# Editing a nanobody against an HTH crp-type domain-containing protein

The target is an HTH crp-type domain-containing protein from Cyanophyceae.

Target sequence: MNSTLAKLADNHLSVAIALPKVLHLVNHGAKVYSFKRYEYIPLRSDALWQIKTGIVRSLTWDEEGNQIILGLWSTGDIIGSLMSTLDPYQMQCLNDVEVEVLPSILWEQASSAIISHCHQTQHLLSISHCRTIEIKLKKFLIWLSEKFGKPCDRGILIDLKLTHQDIAETIGSTRVTMTRALNQLRIEGVISWKNHYLTLHSSFNN

Starting nanobody, numbered sequentially along the chain: QVQLVESGGGLVQAEGSLRLSCLVSGDVSNIKFIGWYRQAPGKQREFVARILPQDQLDYADSVRGRFTISKDNSKKTLYLQMGSLQPEDTAVYYCRLQADDDYWGQGTQVTVSS

The predicted pose of the binder on its target:
């Protein structure tokens, strides 16, 4: 009887040691690949990538040529075409990026980061299905602040340059609709611009 | 200034072939794709084929296996090789380059007679 409880406890302990321990994995002979803004990370059928620095977006296209953003990824995140069944599929750098190859022998040790990828994808999917653009945008900006935010005098600075078009592509809207929604938030005083960066004011969630 | 000029359209019998060309002039940064769209009389413009970054090819289901998209960077030319043409392929075919701006050619008529 006690051995059964010990096995359950071991399973719970392994689950409790979650996110993102991949940074401590030994990756013998790891090559660091460097890319500049707007460059694309190579598609590999035999490995994943781990982001060491910078910001990457995963994306596909609909038949009308609109980009659909599948995720925004930063340091510690695992990305790659093997994470998706979509065709076409690409990974584009939004700034200077460094990535390492994550070969399949290391995937078991990286399971928490791979699961984190699924959690982030589902969160973004839930945002894109909100019924109104106002709710979509507010939830998306909160998510950006949690992932890319830095504290500042007025609240949280999102340390990422995104155009209104980029935001629209991410949450399934149009540039015109997104511009109107962002301007409304600015008029309400809950966001502001500073040197081309978005700041969420402390009042944003009120 | 980017310009796209299509050529190679014409009249062809069913099961025939045509090769369309699109000459690209000007310089463009942050290219998202270059490709072909078509518009049949009375219908909305629809996707045919495109070349995505890293030369990834993408085709509409209706043309997959019959059409081949390609490019020649030295000639700055995009191609569409159309085989096994059917009357439903009759349309004006447009070259499109999507980057920060969206560029379209003037189109070339393809007519497939039964």
């Amino acid at each position: 009887m006690n051995s059964t409880l010990a096995k359950l406890a071991d399973n719970h302990l392994s689950v409790a040691i979650a996110l993102p321990k991949v940074l401590h994995l030994v990756n013998h002979g790891a090559k660091v690949y460097s890319f500049k803004r707007y460059e694309y990370i190579p598609l590999r059928s035999d490995a994943l990538w781990q982001i060491k620095t910078g910001i990457v977006r995963s994306l596909t296209w609909d038949e009308e040529g609109n980009q659909i953003i599948l995720g925004l990824w930063s340091t510690g995140d695992i990305i790659g075409s093997l994470m998706s069944t979509l065709d076409p599929y690409q990974m584009q750098c939004l700034n200077d990026v460094e990535v390492e190859v994550l070969p399949s022998i290391l995937w078991e040790q990286a399971s928490s980061a791979i699961i984190s990828h699924c959690h982030q994808t589902q969160h973004l999917l839930s945002i894109s299905h909100c019924r109104t653009i106002e709710i979509k945008l507010k939830k998306f900006l909160i998510w950006l602040s949690e992932k890319f935010g830095k504290p500042c005098d007025r609240g949280i600075l999102i340390d990422l340059k995104l155009t209104h078009q980029d935001i629209a592509e991410t949450i399934g809207s149009t540039r015109v609709t997104m511009t109107r929604a962002l301007n409304q938030l600015r008029i309400e005083g809950v966001i502001s611009w500073k040197n081309h960066y978005l700041t969420l004011h402390s009042s944003f969630n009120n | 200034q980017v310009q796209l000029v299509e050529s190679g359209g014409g009249l062809v019998q069913a099961e025939g072939s045509l090769r369309l060309s699109c000459l690209v002039s000007g310089d463009v940064s942050n290219i998202k794709f270059i490709g072909w769209y078509r518009q049949a009389p009375g219908k909305q413009r629809e996707f045919v084929a495109r070349i995505l970054p890293q030369d990834q090819l993408d085709y509409a289901d209706s043309v997959r296996g019959r059409f081949t998209i390609s490019k020649d960077n030295s000639k700055k030319t995009l191609y569409l090789q159309m085989g096994s043409l059917q009357p439903e392929d009759t349309a004006v075919y447009y070259c499109r380059l999507q980057a920060d701006d969206d560029y379209w050619g003037q189109g070339t008529q393809v007519t497939v007679s039964s």

All structures and binding effects described here are computed, and none has been measured.

## L52V+P53S

When you put L52V+P53S into the binder, predicted affinity falls sharply. In CDR2, Leu52 rests against the target's Trp61 and Pro88, while Pro53 meets its Tyr40, Trp61 and Gln90. The variant has no reliable pose, but smaller side chains probably leave this surface poorly covered.

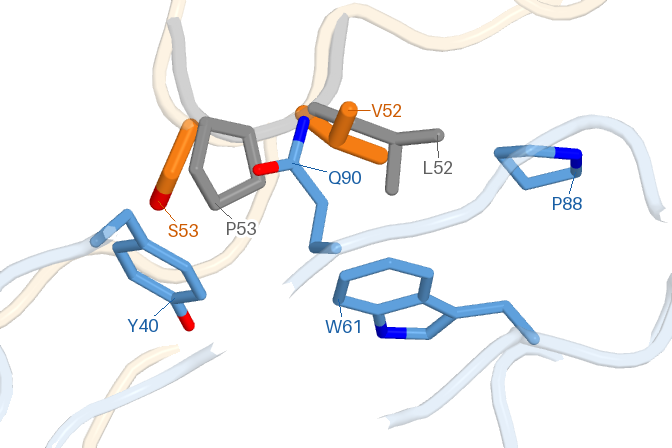
L52V+P53S on the earlier pose, with old side chains gray, new ones orange, and target Tyr40, Trp61, Pro88 and Gln90 blue. Each close-up shows one of several predicted models, with close polar atoms joined by dashes; the text counts only contacts that most of the models share.

## L52F+Q98K

The L52F+Q98K variant's predicted affinity is higher than the starting design's. Phe52 keeps leucine's partners and also reaches target Gln90. In CDR3, Gln98 only grazes target Gly65, whereas Lys98 lies against target Trp61. Either added contact could outweigh the contacts lost nearby, and both edits carry forward.

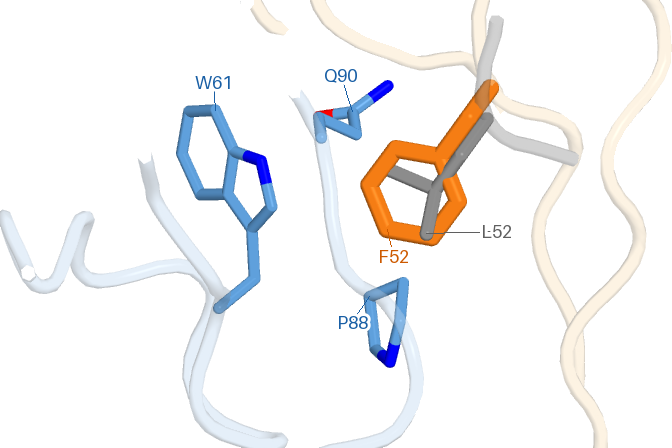
L52F beside target Trp61, Pro88 and Gln90.

## F52Y+D58N

What F52Y+D58N does is greatly reduce predicted binding. It adds a hydroxyl to the ring facing target Trp61 and removes the charge of binder Asp58, which skims target Pro88. No dependable pose emerges to explain the loss.

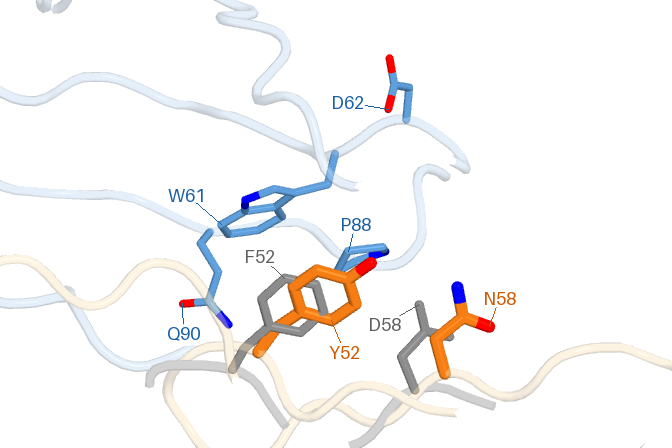
F52Y+D58N near target Trp61, Asp62, Pro88 and Gln90.

## K32R+P53R

With K32R+P53R in the binder, modelled affinity drops steeply. Lys32 in CDR1 touches target Trp61 and forms a salt bridge with target Glu169, and Pro53 sits against target Tyr40. The variant cannot be placed with confidence. Arginine preserves the charge at 32, but its bulk at either site, or the loss of proline's rigidity, may spoil the fit.

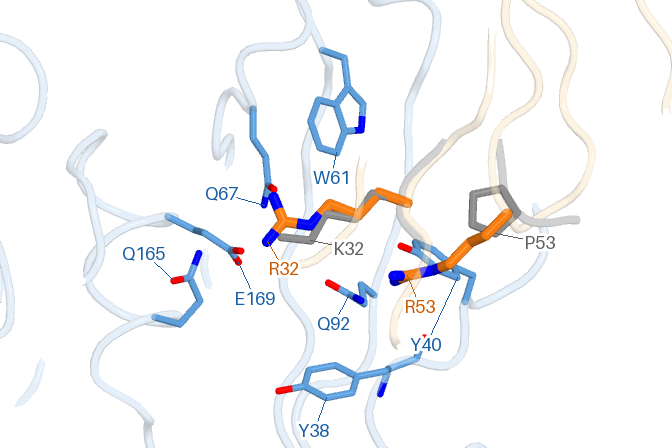
K32R+P53R on the earlier pose, near target Tyr40, Trp61 and Glu169.

## F52Y

Compared with the best design so far, F52Y alone has lower predicted affinity. Tyr52 still meets target Trp61 and Pro88 but loses Gln90, and the binder's framework residues Tyr37 and Phe47 let go of target Glu63. The hydroxyl may suit this largely nonpolar patch poorly, disturbing contacts farther away.

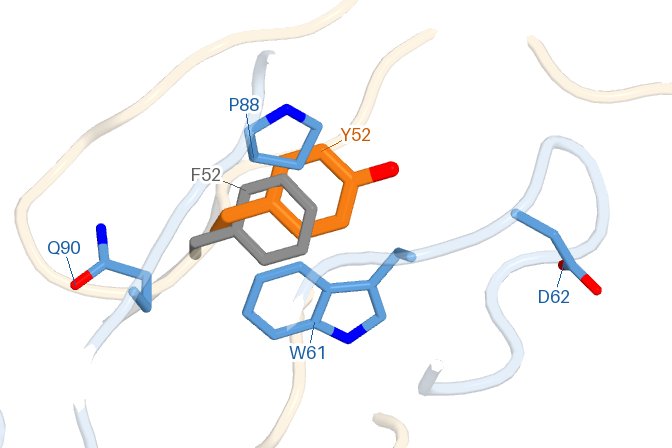
F52Y beside target Trp61, Asp62, Pro88 and Gln90.

## N30P+R96K

N30P+R96K cuts predicted binding severely. Binder Asn30 lies against target Tyr38, and Arg96 in CDR3 hydrogen-bonds to the backbone of target Glu64. Neither replacement holds a stable contact. Proline may distort CDR1, and lysine may lack the reach of arginine despite sharing its charge.

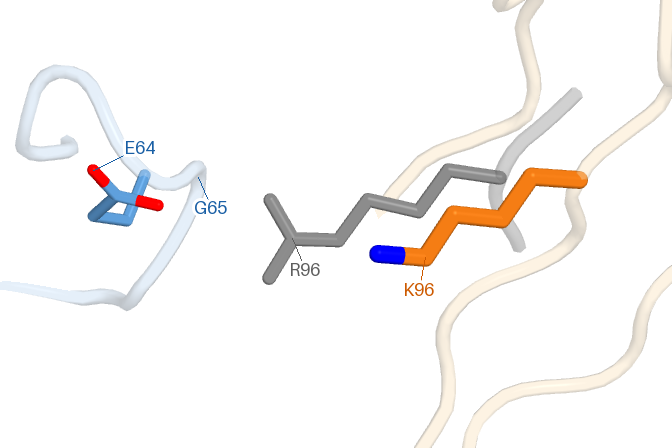
R96K near target Glu64 and Gly65.

## N30E+F52L

When you introduce N30E+F52L, predicted affinity roughly holds. Glu30 touches target Tyr38 as asparagine does. Leu52 gives up target Gln90, but binder Pro53 regains a backbone hydrogen bond to that residue and contact with target Trp61. These exchanges may cancel out, and the variant is not kept.

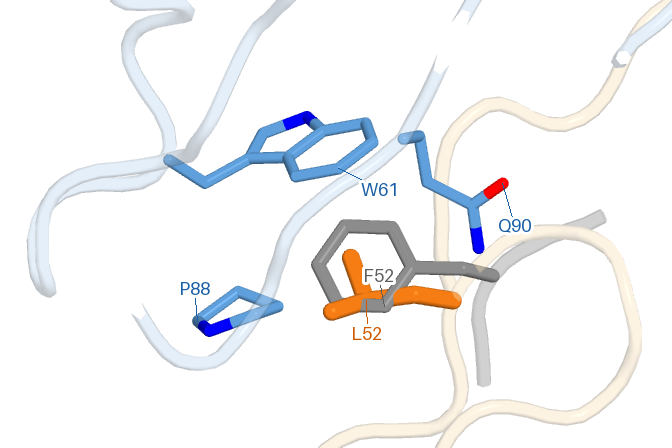
F52L beside target Trp61, Pro88 and Gln90.

## F33Y+R50Y

The computed affinity of F33Y+R50Y is far below that of the best design so far. Binder Phe33 covers target Trp61 and Gly65, and Arg50 hydrogen-bonds to the backbone of target Asp62. With no trustworthy pose, one can only infer that tyrosine crowds the first site or cannot reproduce the bond at the second.

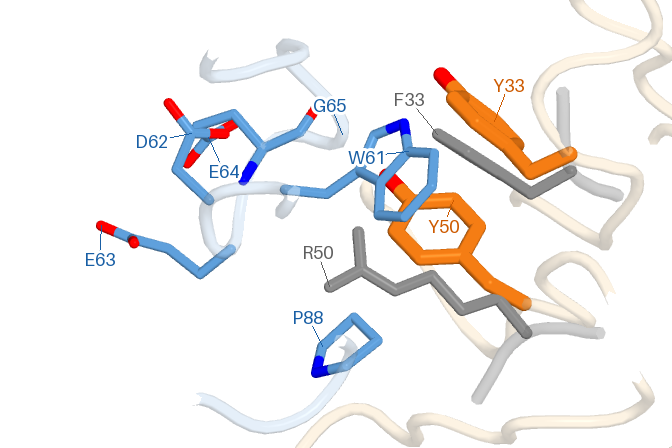
F33Y+R50Y near target Trp61 through Gly65 and Pro88.

## K32R+Q54G

The effect of K32R+Q54G is much weaker predicted binding. Binder Gln54 rests on target Tyr40 and bonds to its backbone. Glycine removes that side chain and may loosen CDR2, while arginine enlarges the partner of target Glu169. Both Arg32 variants so far lack a reliable pose, but neither isolates that edit.

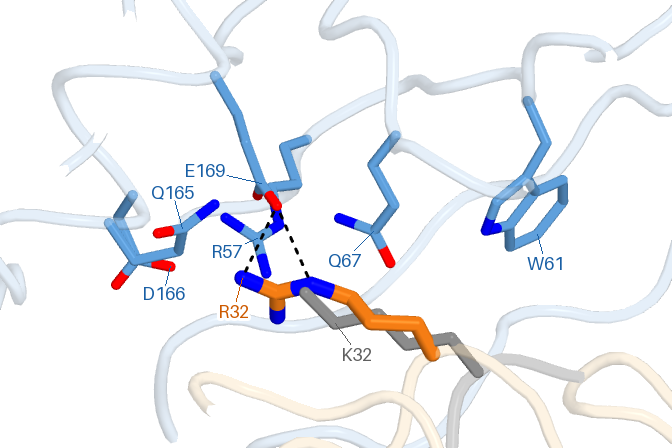
K32R near target Arg57, Trp61, Gln67 and Glu169.

## Q54V+Q56I

Put Q54V+Q56I into the binder and predicted affinity falls. Val54 stays against target Tyr40 but loses the hydrogen bond. Gln56 only brushes the target around Pro88, whereas Ile56 settles on target Trp61 and Gln90. The binder shifts, and its Lys32 and Phe33 leave Trp61, suggesting that a new hydrophobic contact can displace more useful ones.

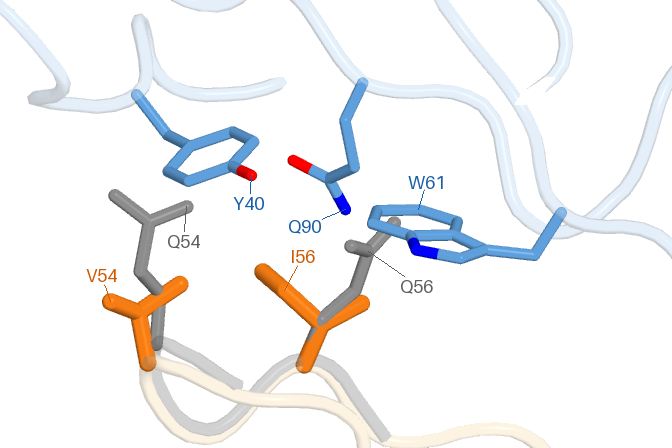
Q54V+Q56I near target Tyr40, Trp61 and Gln90, with the old binder laid onto the new pose.

## F33S

The F33S variant's modelled affinity is lower than that of the best design so far. Serine does not maintain the ring's contacts with target Trp61 and Gly65, and binder Tyr37 and Phe47 lose target Glu63. This single edit suggests that Phe33 both covers the target and steadies neighboring contacts.

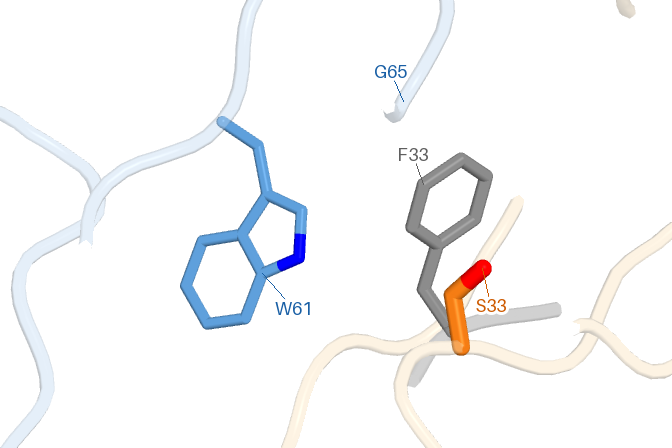
F33S beside target Trp61 and Gly65.

## P53I+Q56I

What P53I+Q56I does is reduce predicted binding. Ile53 loses proline's contact with target Tyr40, while Ile56 meets target Tyr40, Trp61 and Gln90. Again the pose moves and binder Phe33 leaves Trp61. The shared Ile56 is a plausible cause, though it is never tried alone.

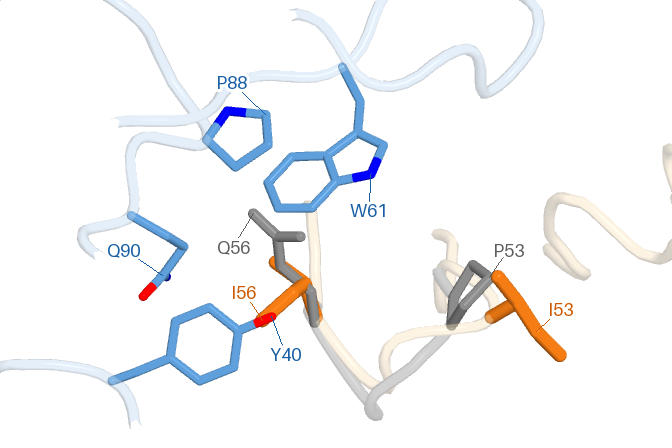
P53I+Q56I near target Tyr40, Trp61, Pro88 and Gln90, with the old binder laid onto the new pose.

## R50K

When you make R50K, predicted affinity plunges. Arg50 bonds to the backbone of target Asp62, and the lysine variant finds no convincing pose. Positive charge alone appears insufficient: the site probably needs arginine's length and its flat guanidinium group, which can donate several hydrogen bonds.

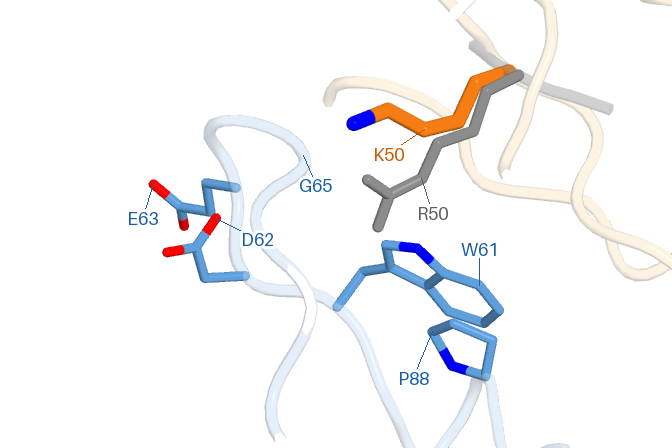
R50K near target Trp61, Asp62 and Glu63.

## F52Y+D58A

Against the best design so far, F52Y+D58A has lower expected affinity. Ala58 loses aspartate's light touch on target Pro88. As with F52Y alone, Tyr52 loses target Gln90 and the framework releases target Glu63, so the tyrosine may account for much of the decline.

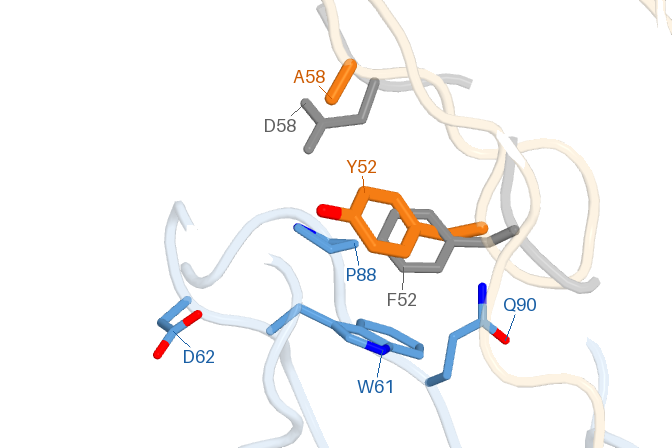
F52Y+D58A near target Trp61, Asp62, Pro88 and Gln90.

## N30M

N30M boosts predicted binding. Met30 lies against target Tyr38 just as Asn30 does, so the contacts alone do not explain the gain. A flexible, nonpolar side chain may fit the aromatic ring better than an amide. The edit carries forward.

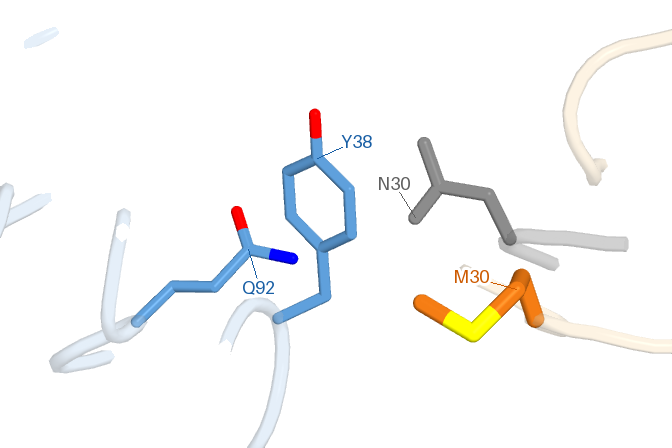
N30M beside target Tyr38 and Gln92.

## K32E+F52L

When you add K32E+F52L, predicted affinity rises. Glu32 gives up the salt bridge to target Glu169 but hydrogen-bonds to target Trp61 and Gln67. With Leu52 restored, binder Pro53 regains Trp61, and both Pro53 and Gln54 bond to target Gln90. Since F52L made little difference alongside N30E, Glu32 may drive the gain, though no variant isolates it. Both edits are kept.

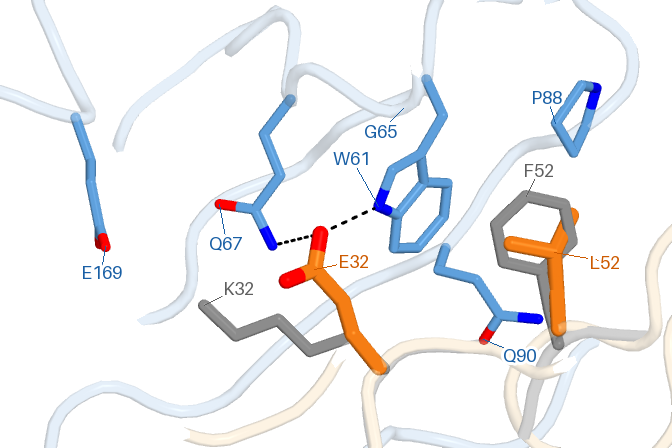
K32E+F52L near target Trp61, Gln67, Pro88, Gln90 and Glu169.

## The final design

The best design overall carries N30M+K32E+Q98K, with position 52 back at leucine. It is predicted to bind far better than the start, with a confidently modelled interface.

Final sequence: QVQLVESGGGLVQAEGSLRLSCLVSGDVSMIEFIGWYRQAPGKQREFVARILPQDQLDYADSVRGRFTISKDNSKKTLYLQMGSLQPEDTAVYYCRLKADDDYWGQGTQVTVSS

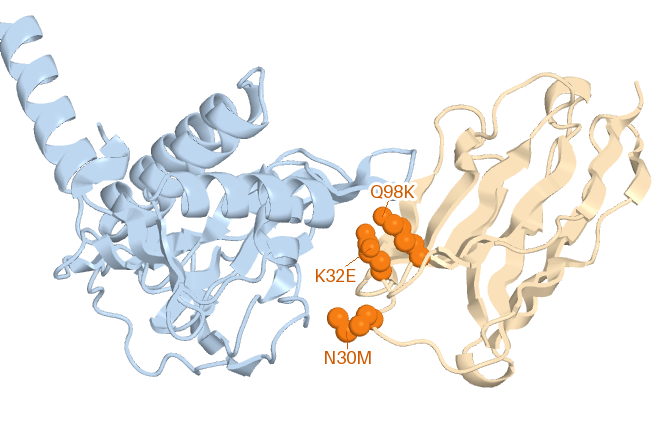
The final complex, with the target pale blue, the binder pale orange and the N30M+K32E+Q98K side chains as orange spheres.

## What this target wants from a binder

The predictions favor nonpolar cover around target Trp61, Pro88 and Tyr40, supplied by binder Phe33, Pro53 and either leucine or phenylalanine at 52. Methionine at 30 is preferred against target Tyr38.

Around that patch, they favor well-placed hydrogen bonds. Binder Arg50, Tyr37, Arg96 and Lys98 bond to the target backbone from Trp61 to Gly65, with Phe47 resting against target Glu63. Glu32 accepts bonds from target Trp61 and Gln67, and Gln54 and Gln56 engage target Gln90.

Single edits argue against lysine at 50, serine at 33 and tyrosine at 52. Paired edits suggest, less firmly, avoiding proline at 30, arginine at 32, isoleucine at 56 and replacements of Pro53, Gln54 or Arg96. On this target, the predictions reward a side chain's shape and hydrogen-bonding geometry more than its charge alone.